# Reading a minibinder's interface with an RNA phosphodiesterase

The binder covers a patch of strands and loops on an RNA 2',3'-cyclic phosphodiesterase from Bacteroidota, where arginines and lysines lie among aromatic rings, exposed backbone and a few acidic side chains.

Target: MKRIFIAVKVEPDKSLLAMLSTFKQALRNDVIKWTDNANIHITLLFLGDTPEKRVKEIGSVLQQQCRGSGEFELVIRGSGVFKSPKDPRVIWAGIGPSEKMNKLHKILSQKLRETGTELEERSFNPHLTLGRVKKINDPAILKVLLDEFREKEIQRVRISEIILYESILRPEGPIYKSLGKYSLM

Starting minibinder, 63 residues: METKDEVIDLFYELAGNGQYSRLVKEMEQAYNAGQITEEDVLEFFSYQEDEEAYKTFKEFLNQ

Co-folded model of the target and the binder:
């Protein structure tokens, strides 16, 4: 069994790194597990514990559907939280609308369902996790940051491939191991 | 093993990403592993308006 997800990797530029630095400094008295720069990504589909034979089948679906679908640009924009600003758990950066990403998500979901993966089609609202809150002393500081970045464009990123990741648990945090990279060209 | 907080964070991320079938499966798995309680699930659904996902989890409990 491998715990897997389908994602795009984001290499943070100066603006995203500056945003992270601003958040880290402003929230320095809180306990937050910030995402390592090497782990920054946008999940298309989380698939969970998956038998290795099925992982190979999923890789074949990705190869078939990604090839020739075309590269596209994403805009990282805005910031928010799960659960709520008064009880934050996950701090994220938003993703601007992308027809190509939505189309890719839809066709991958459809093809994986047709070959046996249990998925349902609902609204796809991707995000980029910046950090996970363990303890927050004064959520008002976070609210100021969220308001500052609410509609701010942070980074434009060119997406040329989809990655099938394995999530491997460690005490220091997860390692994301690439099981395959699937070019959009 | 993921902590309780990591598992609950995943629930919110799956709901945000529209993966409610996967969400319920992850809840069932975490409950069986003793990582979360029924009260934790009730709290999660107090913030979600997905009655069908909650009903599916309750059916799992009553197997």
């Amino acid at each position: 069994m491998k715990r897997i997800f389908i994602a795009v990797k984001v290499e943070p530029d100066k603006s995203l790194l500056a945003m992270l630095s601003t958040f880290k400094q402003a929230l320095r008295n809180d306990v937050i597990k910030w995402t390592d720069n090497a782990n920054i990504h946008i999940t298309l589909l989380f698939l969970g514990d998956t038998p290795e034979k099925r992982v190979k089948e999923i890789g074949s679906v990705l190869q078939q559907q990604c090839r020739g679908s075309g590269e596209f640009e994403l805009v990282i924009r805005g910031s928010g939280v799960f659960k709520s600003p008064k009880d934050p758990r996950v701090i994220w950066a938003g993703i601007g609308p992308s027809e190509k990403m939505n189309k890719l998500h839809k066709i991958l979901s459809q093809k994986l369902r047709e070959t046996g993966t249990e998925l349902e089609e609902r609204s796809f609202n991707p995000h980029l996790t910046l950090g996970r809150v363990k303890k927050i002393n004064d959520p008002a500081i976070l609210k100021v940051l969220l308001d500052e970045f609410r509609e701010k464009e942070i980074q434009r990123v060119r997406i040329s491939e989809i990655i099938l990741y394995e999530s491997i648990l460690r005490p220091e945090g997860p390692i994301y191991k690439s099981l395959g990279k699937y070019s959009l060209m | 093993m993921e902590t309780k907080d990591e598992v609950i964070d995943l629930f919110y991320e799956l709901a945000g990403n529209g993966q409610y079938s996967r969400l319920v499966k992850e809840m069932e798995q975490a409950y069986n592993a003793g990582q979360i309680t029924e009260e934790d699930v009730l709290e999660f659904f107090s913030y979600q308006e997905d009655e069908e996902a909650y009903k599916t989890f309750k059916e799992f409990l009553n197997q």

Every structure and binding effect described here is computed, not measured. Each variant is made from the parent, the best design so far, and its edits carry forward only if it becomes the new parent. Edited residues are always the binder's.

## Helix 1 and the target's strands

What do E2M and I8L do? E2 forms a salt bridge with target R3 and touches target L169, while I8 rests on target R89.

Result: The variant is predicted to bind more weakly. Both new side chains keep the packing, but neutral methionine gives up the salt bridge, a plausible cost.

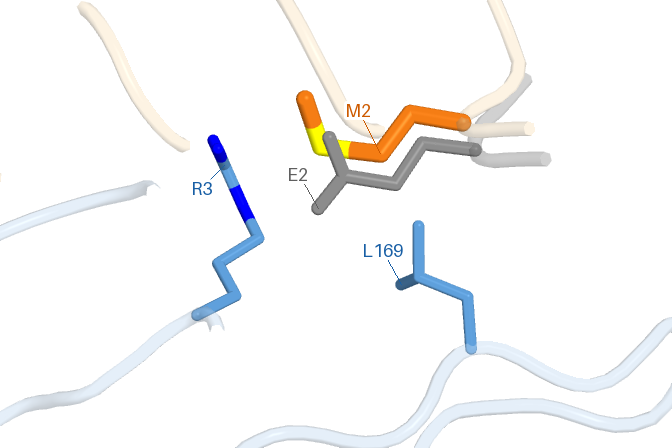
E2M near target R3 and L169, with the old side chain gray, the new one orange and target residues blue. The close-ups each come from a single predicted structure, whose polar contacts are dashed; some don't hold up in repeat predictions, and the text doesn't count them.

What about E13L with Y20R? E13 pairs with target R132, hydrogen-bonds to target T129 and touches target F82 and H127. Y20 lies against target R122.

Result: Predicted binding is about the same, and the parent stays. L13 packs against target T43 and H127, while R20 puts a like charge beside target R122. New backbone hydrogen bonds nearby may offset the lost polar contacts.

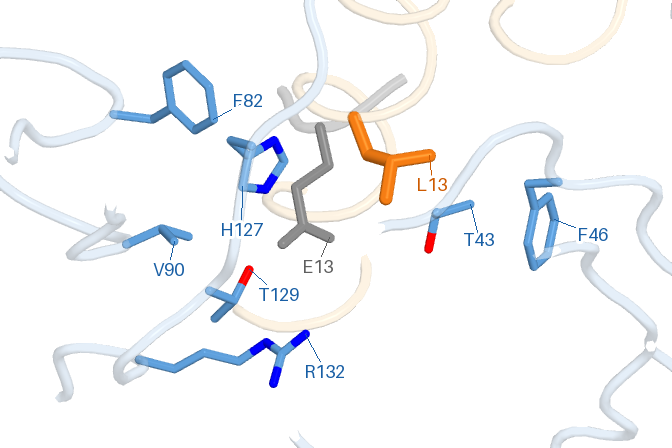
E13L with target T43, H127, T129 and R132.

## The central loop and its flanking helices

How do Q19S and Q29K fare? Q19 lies against target L45 and F46, hydrogen-bonding to the latter's backbone. Q29 bonds to target D49.

Result: This is expected to be a far weaker binder, with no reliable placement on the target. Serine may be too short to reach the strand, though either edit could be responsible.

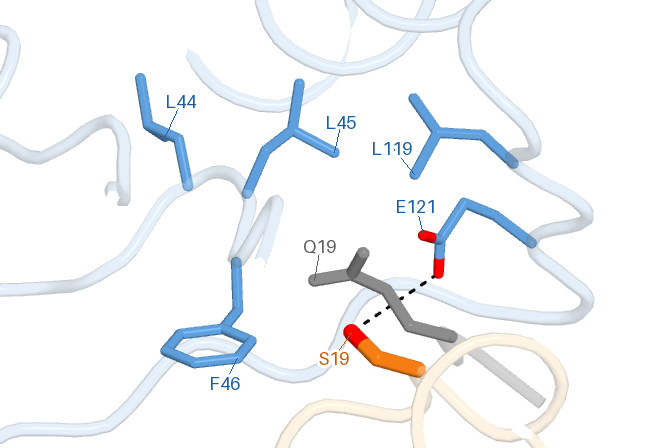
Q19S beside target L45 and F46.

What follows from M1H, E2D, D9W and E13H? M1 grazes target L169, while E2 pairs with target R3, D9 with target R89 and R132, and E13 with target R132.

Result: Predicted binding is much weaker, and the new contacts are uncertain. Removing two acids probably spoils the charge match with the arginines.

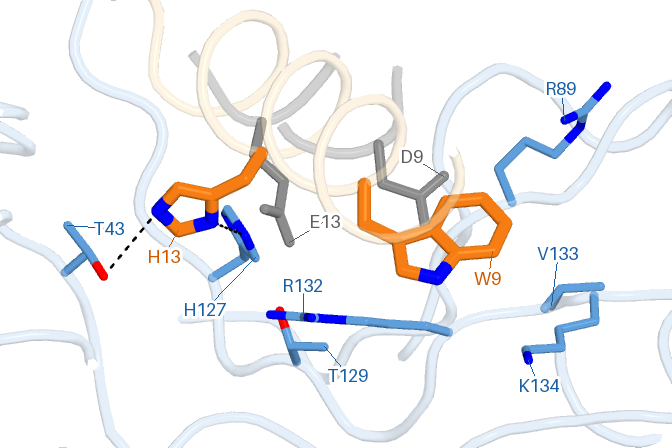
D9W and E13H among target R89, H127 and R132.

And L10I, Y12H, Q19L and E43I? L10 and Q19 touch target F46, Y12 covers target F82, K83 and R89, and E43 pairs with target K83.

Result: The variant is predicted to bind far more weakly and has no dependable pose. Leucine cannot supply glutamine's side-chain hydrogen bond, one of several possible losses.

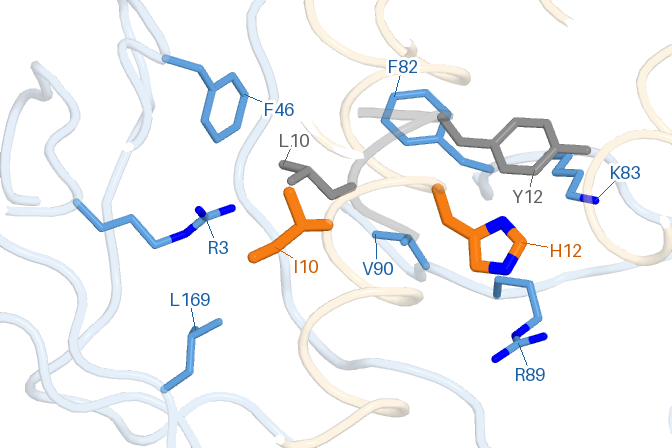
Y12H and L10I near target F46, F82, K83 and R89.

What happens with I8L, N17R, S21I and Q29A? I8 touches target R89. N17, S21 and Q29 hydrogen-bond to the target's L44 backbone, E120 and D49, respectively.

Result: A much weaker binder is expected. Its position is too uncertain for contacts to explain why.

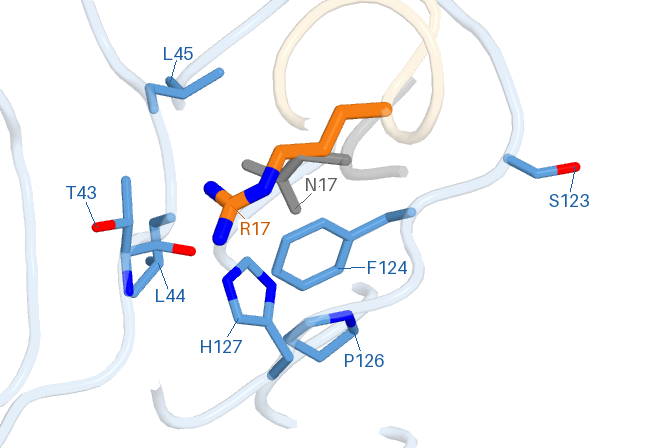
N17R laid onto the parent's pose, near target T43, L44 and F124.

Where do Q19L, R22Q, E26F and Y47F lead? Q19, R22 and E26 surround target F46, with E26 also bridging to target R3. Y47 touches target K83.

Result: Binding is predicted to be far weaker, without a settled pose. The added hydrophobic surface may not repay the polar bonds given up.

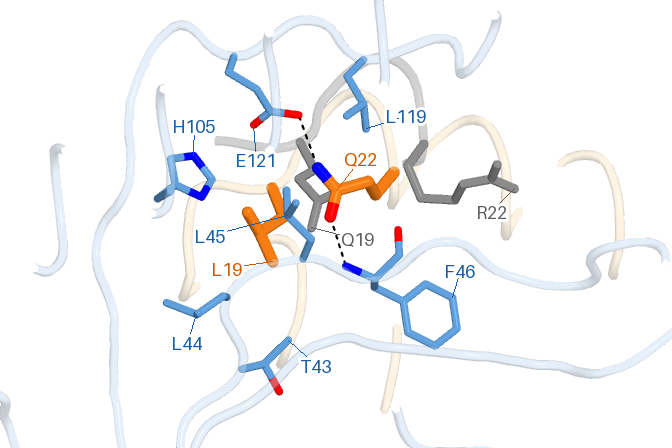
Q19L and R22Q near target L45, F46 and L119.

What of D9Q, L10E, E26N and Y47F? D9 and E26 pair with target arginines, L10 sits on target F46, and Y47 meets target K83.

Result: This variant is also predicted to bind far more weakly, and it cannot be placed reliably. Neutralizing two acids while putting a charge against a phenyl ring could both hurt.

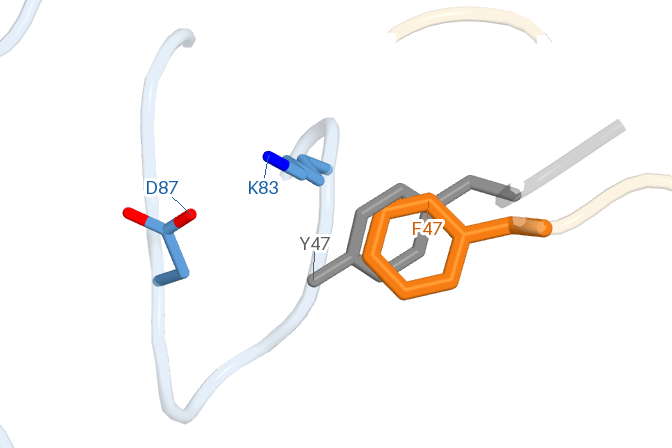
Y47F laid onto the parent's pose, near target K83 and D87.

## Helix 2 and the loop leading into it

How do S21I and E49P compare with the parent? S21 hydrogen-bonds to target E120 through both side chain and backbone. E49, in a later loop, has no lasting target contact.

Result: The variant is predicted to bind far more tightly and becomes the parent. I21 keeps the backbone bond and packs against target E118 and E120, whose carbon stems can accept a hydrophobic neighbor. P49 makes no steady contact but might stiffen its loop, so neither edit gets sole credit.

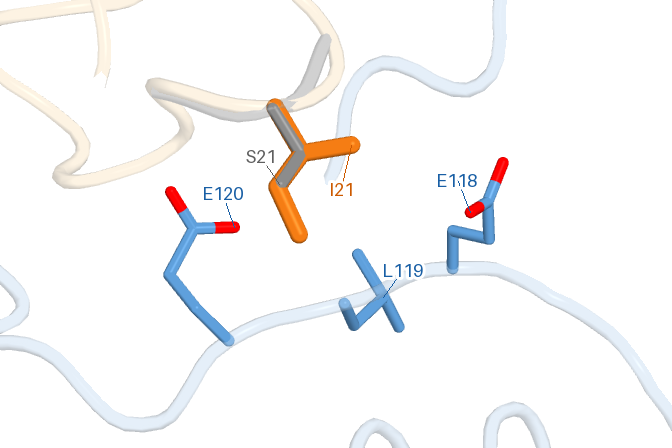
S21I beside target E118, L119 and E120.

What do N17Q, Q19R, I21N and R22F bring? N17, Q19 and R22 bond to the target backbone at T43, F46 and L47, and I21 lies on target E118 and E120.

Result: A far weaker binder is expected, with its contacts unresolved. Changing so many backbone partners together may disrupt the fit along the strand.

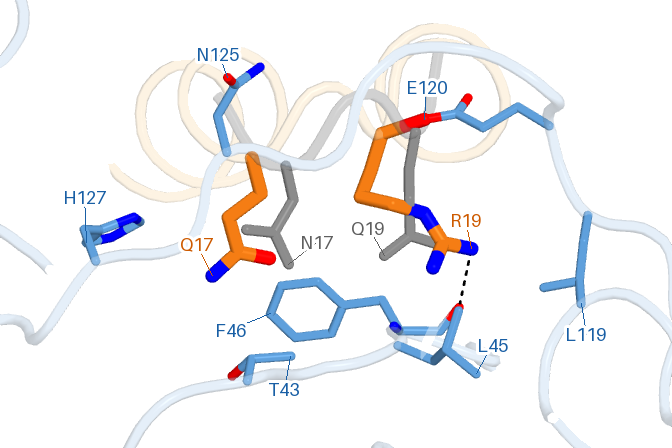
Q19R and N17Q near target T43, L45 and F46.

And D9W, N17L, Q19Y and Y47H? D9 pairs with target R89 and R132, N17 and Q19 bond to target backbone, and Y47 touches target K83.

Result: Predicted binding weakens greatly, and no trustworthy pose emerges. Bulky rings may fit poorly where smaller polar groups sit in the parent.

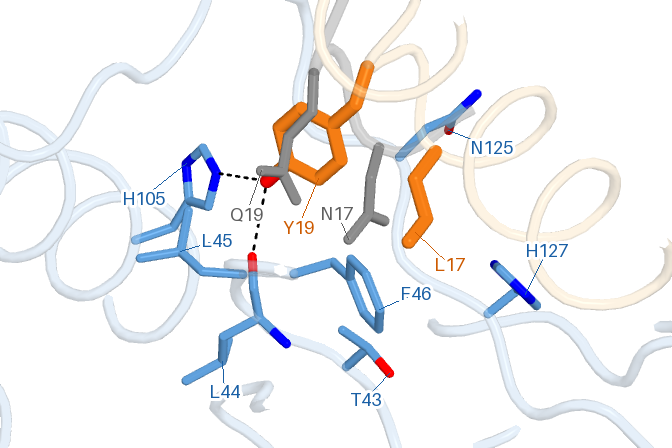
Q19Y and N17L near target T43, F46 and H127.

## Across the target's arginines

How do E2M and I8L behave in the current parent? E2 again contacts target R3 and L169, and I8 touches target R89.

Result: Here the pair is predicted to bind far more weakly. The packing survives and the salt bridge disappears, as before. The contacts do not explain the larger penalty.

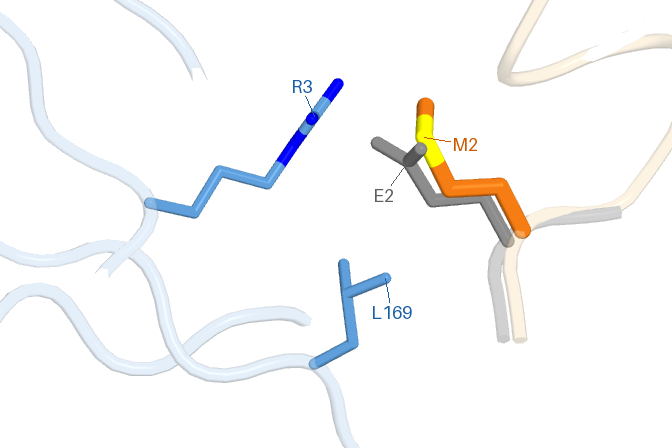
E2M beside target R3 and L169.

What if A15G and N17R join E2M and I8L? A15 has no steady target contact, and N17 bonds to the backbone of target T43.

Result: The variant is expected to be a much weaker binder and lacks a clear pose. Glycine may loosen helix 1, adding to the loss of the acid at position 2.

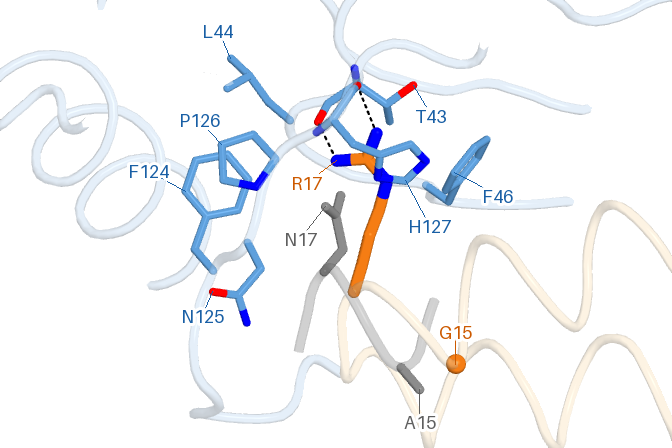
N17R and A15G near target T43, F124 and N125.

What comes of Q19M and E26R? Both original residues contact target F46, and E26 pairs with target R3.

Result: Far weaker binding is predicted, with uncertain geometry. Methionine lacks glutamine's hydrogen-bond donor, and the new arginine may repel target R3.

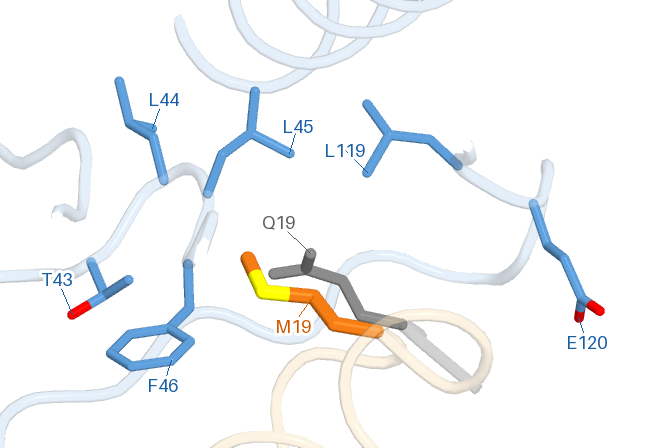
Q19M near target L45, F46 and L119.

How about E6N, L14M, K25Q and Y47F? E6 brushes target L169, L14 touches target F46, K25 pairs with target E118, and Y47 meets target K83.

Result: The variant is predicted to bind much more weakly. N6 hydrogen-bonds to target R132, and M14 and F47 keep their packing, but Q25 scarcely reaches target E118. Binder E2 and D5 also lose their salt bridges, so lost charge pairs may outweigh the new bonds.

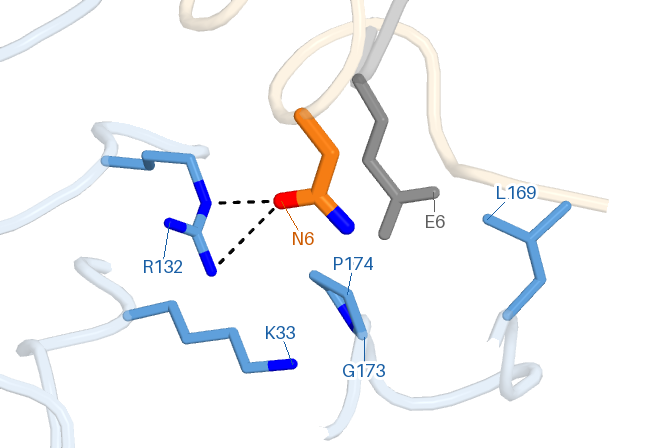
E6N near target R132 and L169.

What do D9M and D50I change? D9 bridges target R89 and R132, and D50 pairs with target R122.

Result: A far weaker binder is expected. M9 packs against target V90 and R132, I50 makes no steady contact, and binder D5, I8 and Y12 each lose a contact with target R89. This suggests that D9 helps hold that arginine in place.

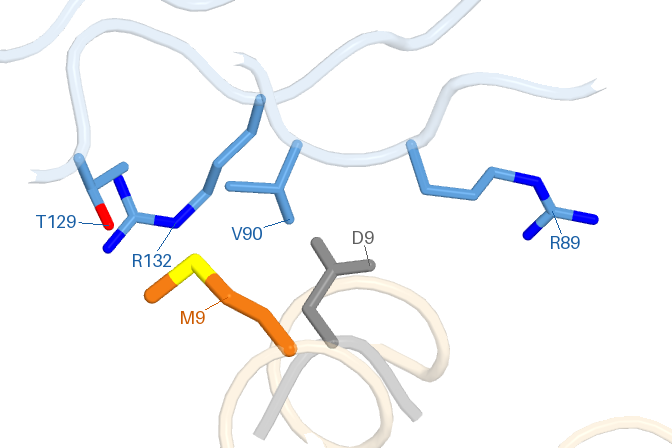
D9M among target R89, V90 and R132.

## Target loops bordering the strands

What happens when I8L, N17R, R22Q and F60W combine? I8 touches target R89, N17 and R22 bond to the target backbone at T43 and L47, and F60, in helix 4, has no steady target contact.

Result: This variant is predicted to bind more tightly and becomes the parent. R17 keeps its hydrogen bond, packs against target T43 and F124, and adds a backbone bond to target N125. L8 and Q22 retain their packing, although Q22 loses the hydrogen bond, and W60 gains no lasting contact. Arginine's long stem may help, but N17R also appears in two variants predicted to bind far more weakly, so the combination seems to matter.

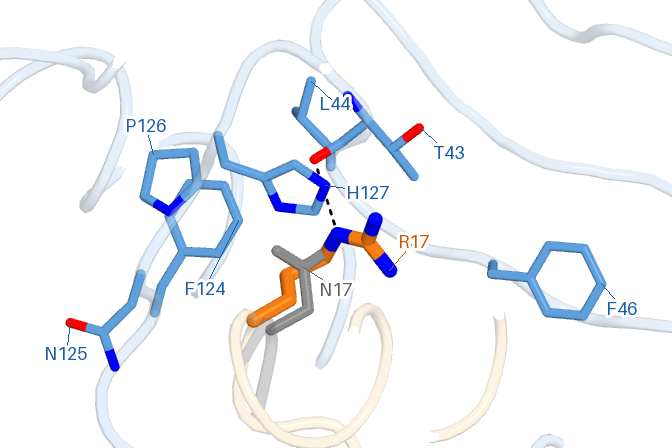
N17R with target T43, F124 and N125.

What do E26Y and Y47W do? E26 pairs with target R3 and touches target F46, while Y47 rests on target K83 and S84.

Result: A weaker binder is expected. W47 keeps the same partners, but Y26 only grazes target R3, and binder Q29 loses its bond to target D49. The missing salt bridge is a likely contributor.

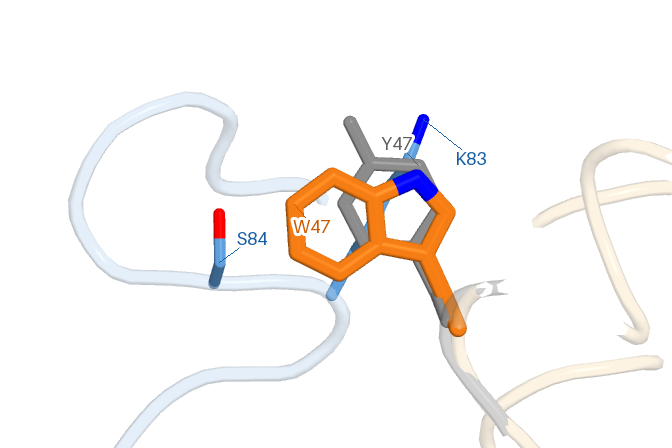
Y47W beside target K83 and S84.

## The whole interface

The best design carries I8L, N17R, S21I, R22Q, E49P and F60W. It is predicted to bind far more tightly than the start, with a confidently modelled interface.

Final sequence: METKDEVLDLFYELAGRGQYIQLVKEMEQAYNAGQITEEDVLEFFSYQPDEEAYKTFKEWLNQ

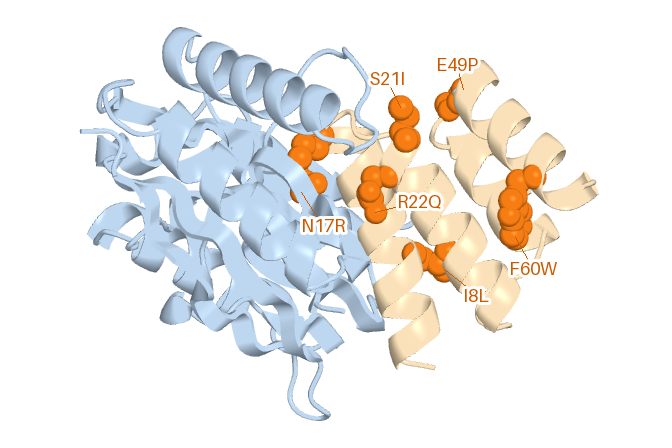
The final complex, target pale blue and binder pale orange, with side chains that differ from the start as orange spheres.

The predictions favor acids facing the target's arginines: binder D5 and D9 at target R89, D9 and E13 at target R132, and E26 at target R3. E13 looks more negotiable, since leucine there, together with Y20R, changes little. Binder L10 and L14 cover target F46 with hydrophobic side chains, Y12 lies over target F82, and Q19 offers an amide to the target backbone. Isoleucine at binder position 21 and arginine at 17 suit the neighboring target loop, at least in the combinations carried forward.

The predictions discourage removing the binder's acids at positions 2, 9 and 26, or replacing Q19 or Y47. Every variant that does so is expected to bind more weakly, although none isolates a single edit. Overall, they favor added packing that leaves the salt bridges and the backbone bond from Q19 intact.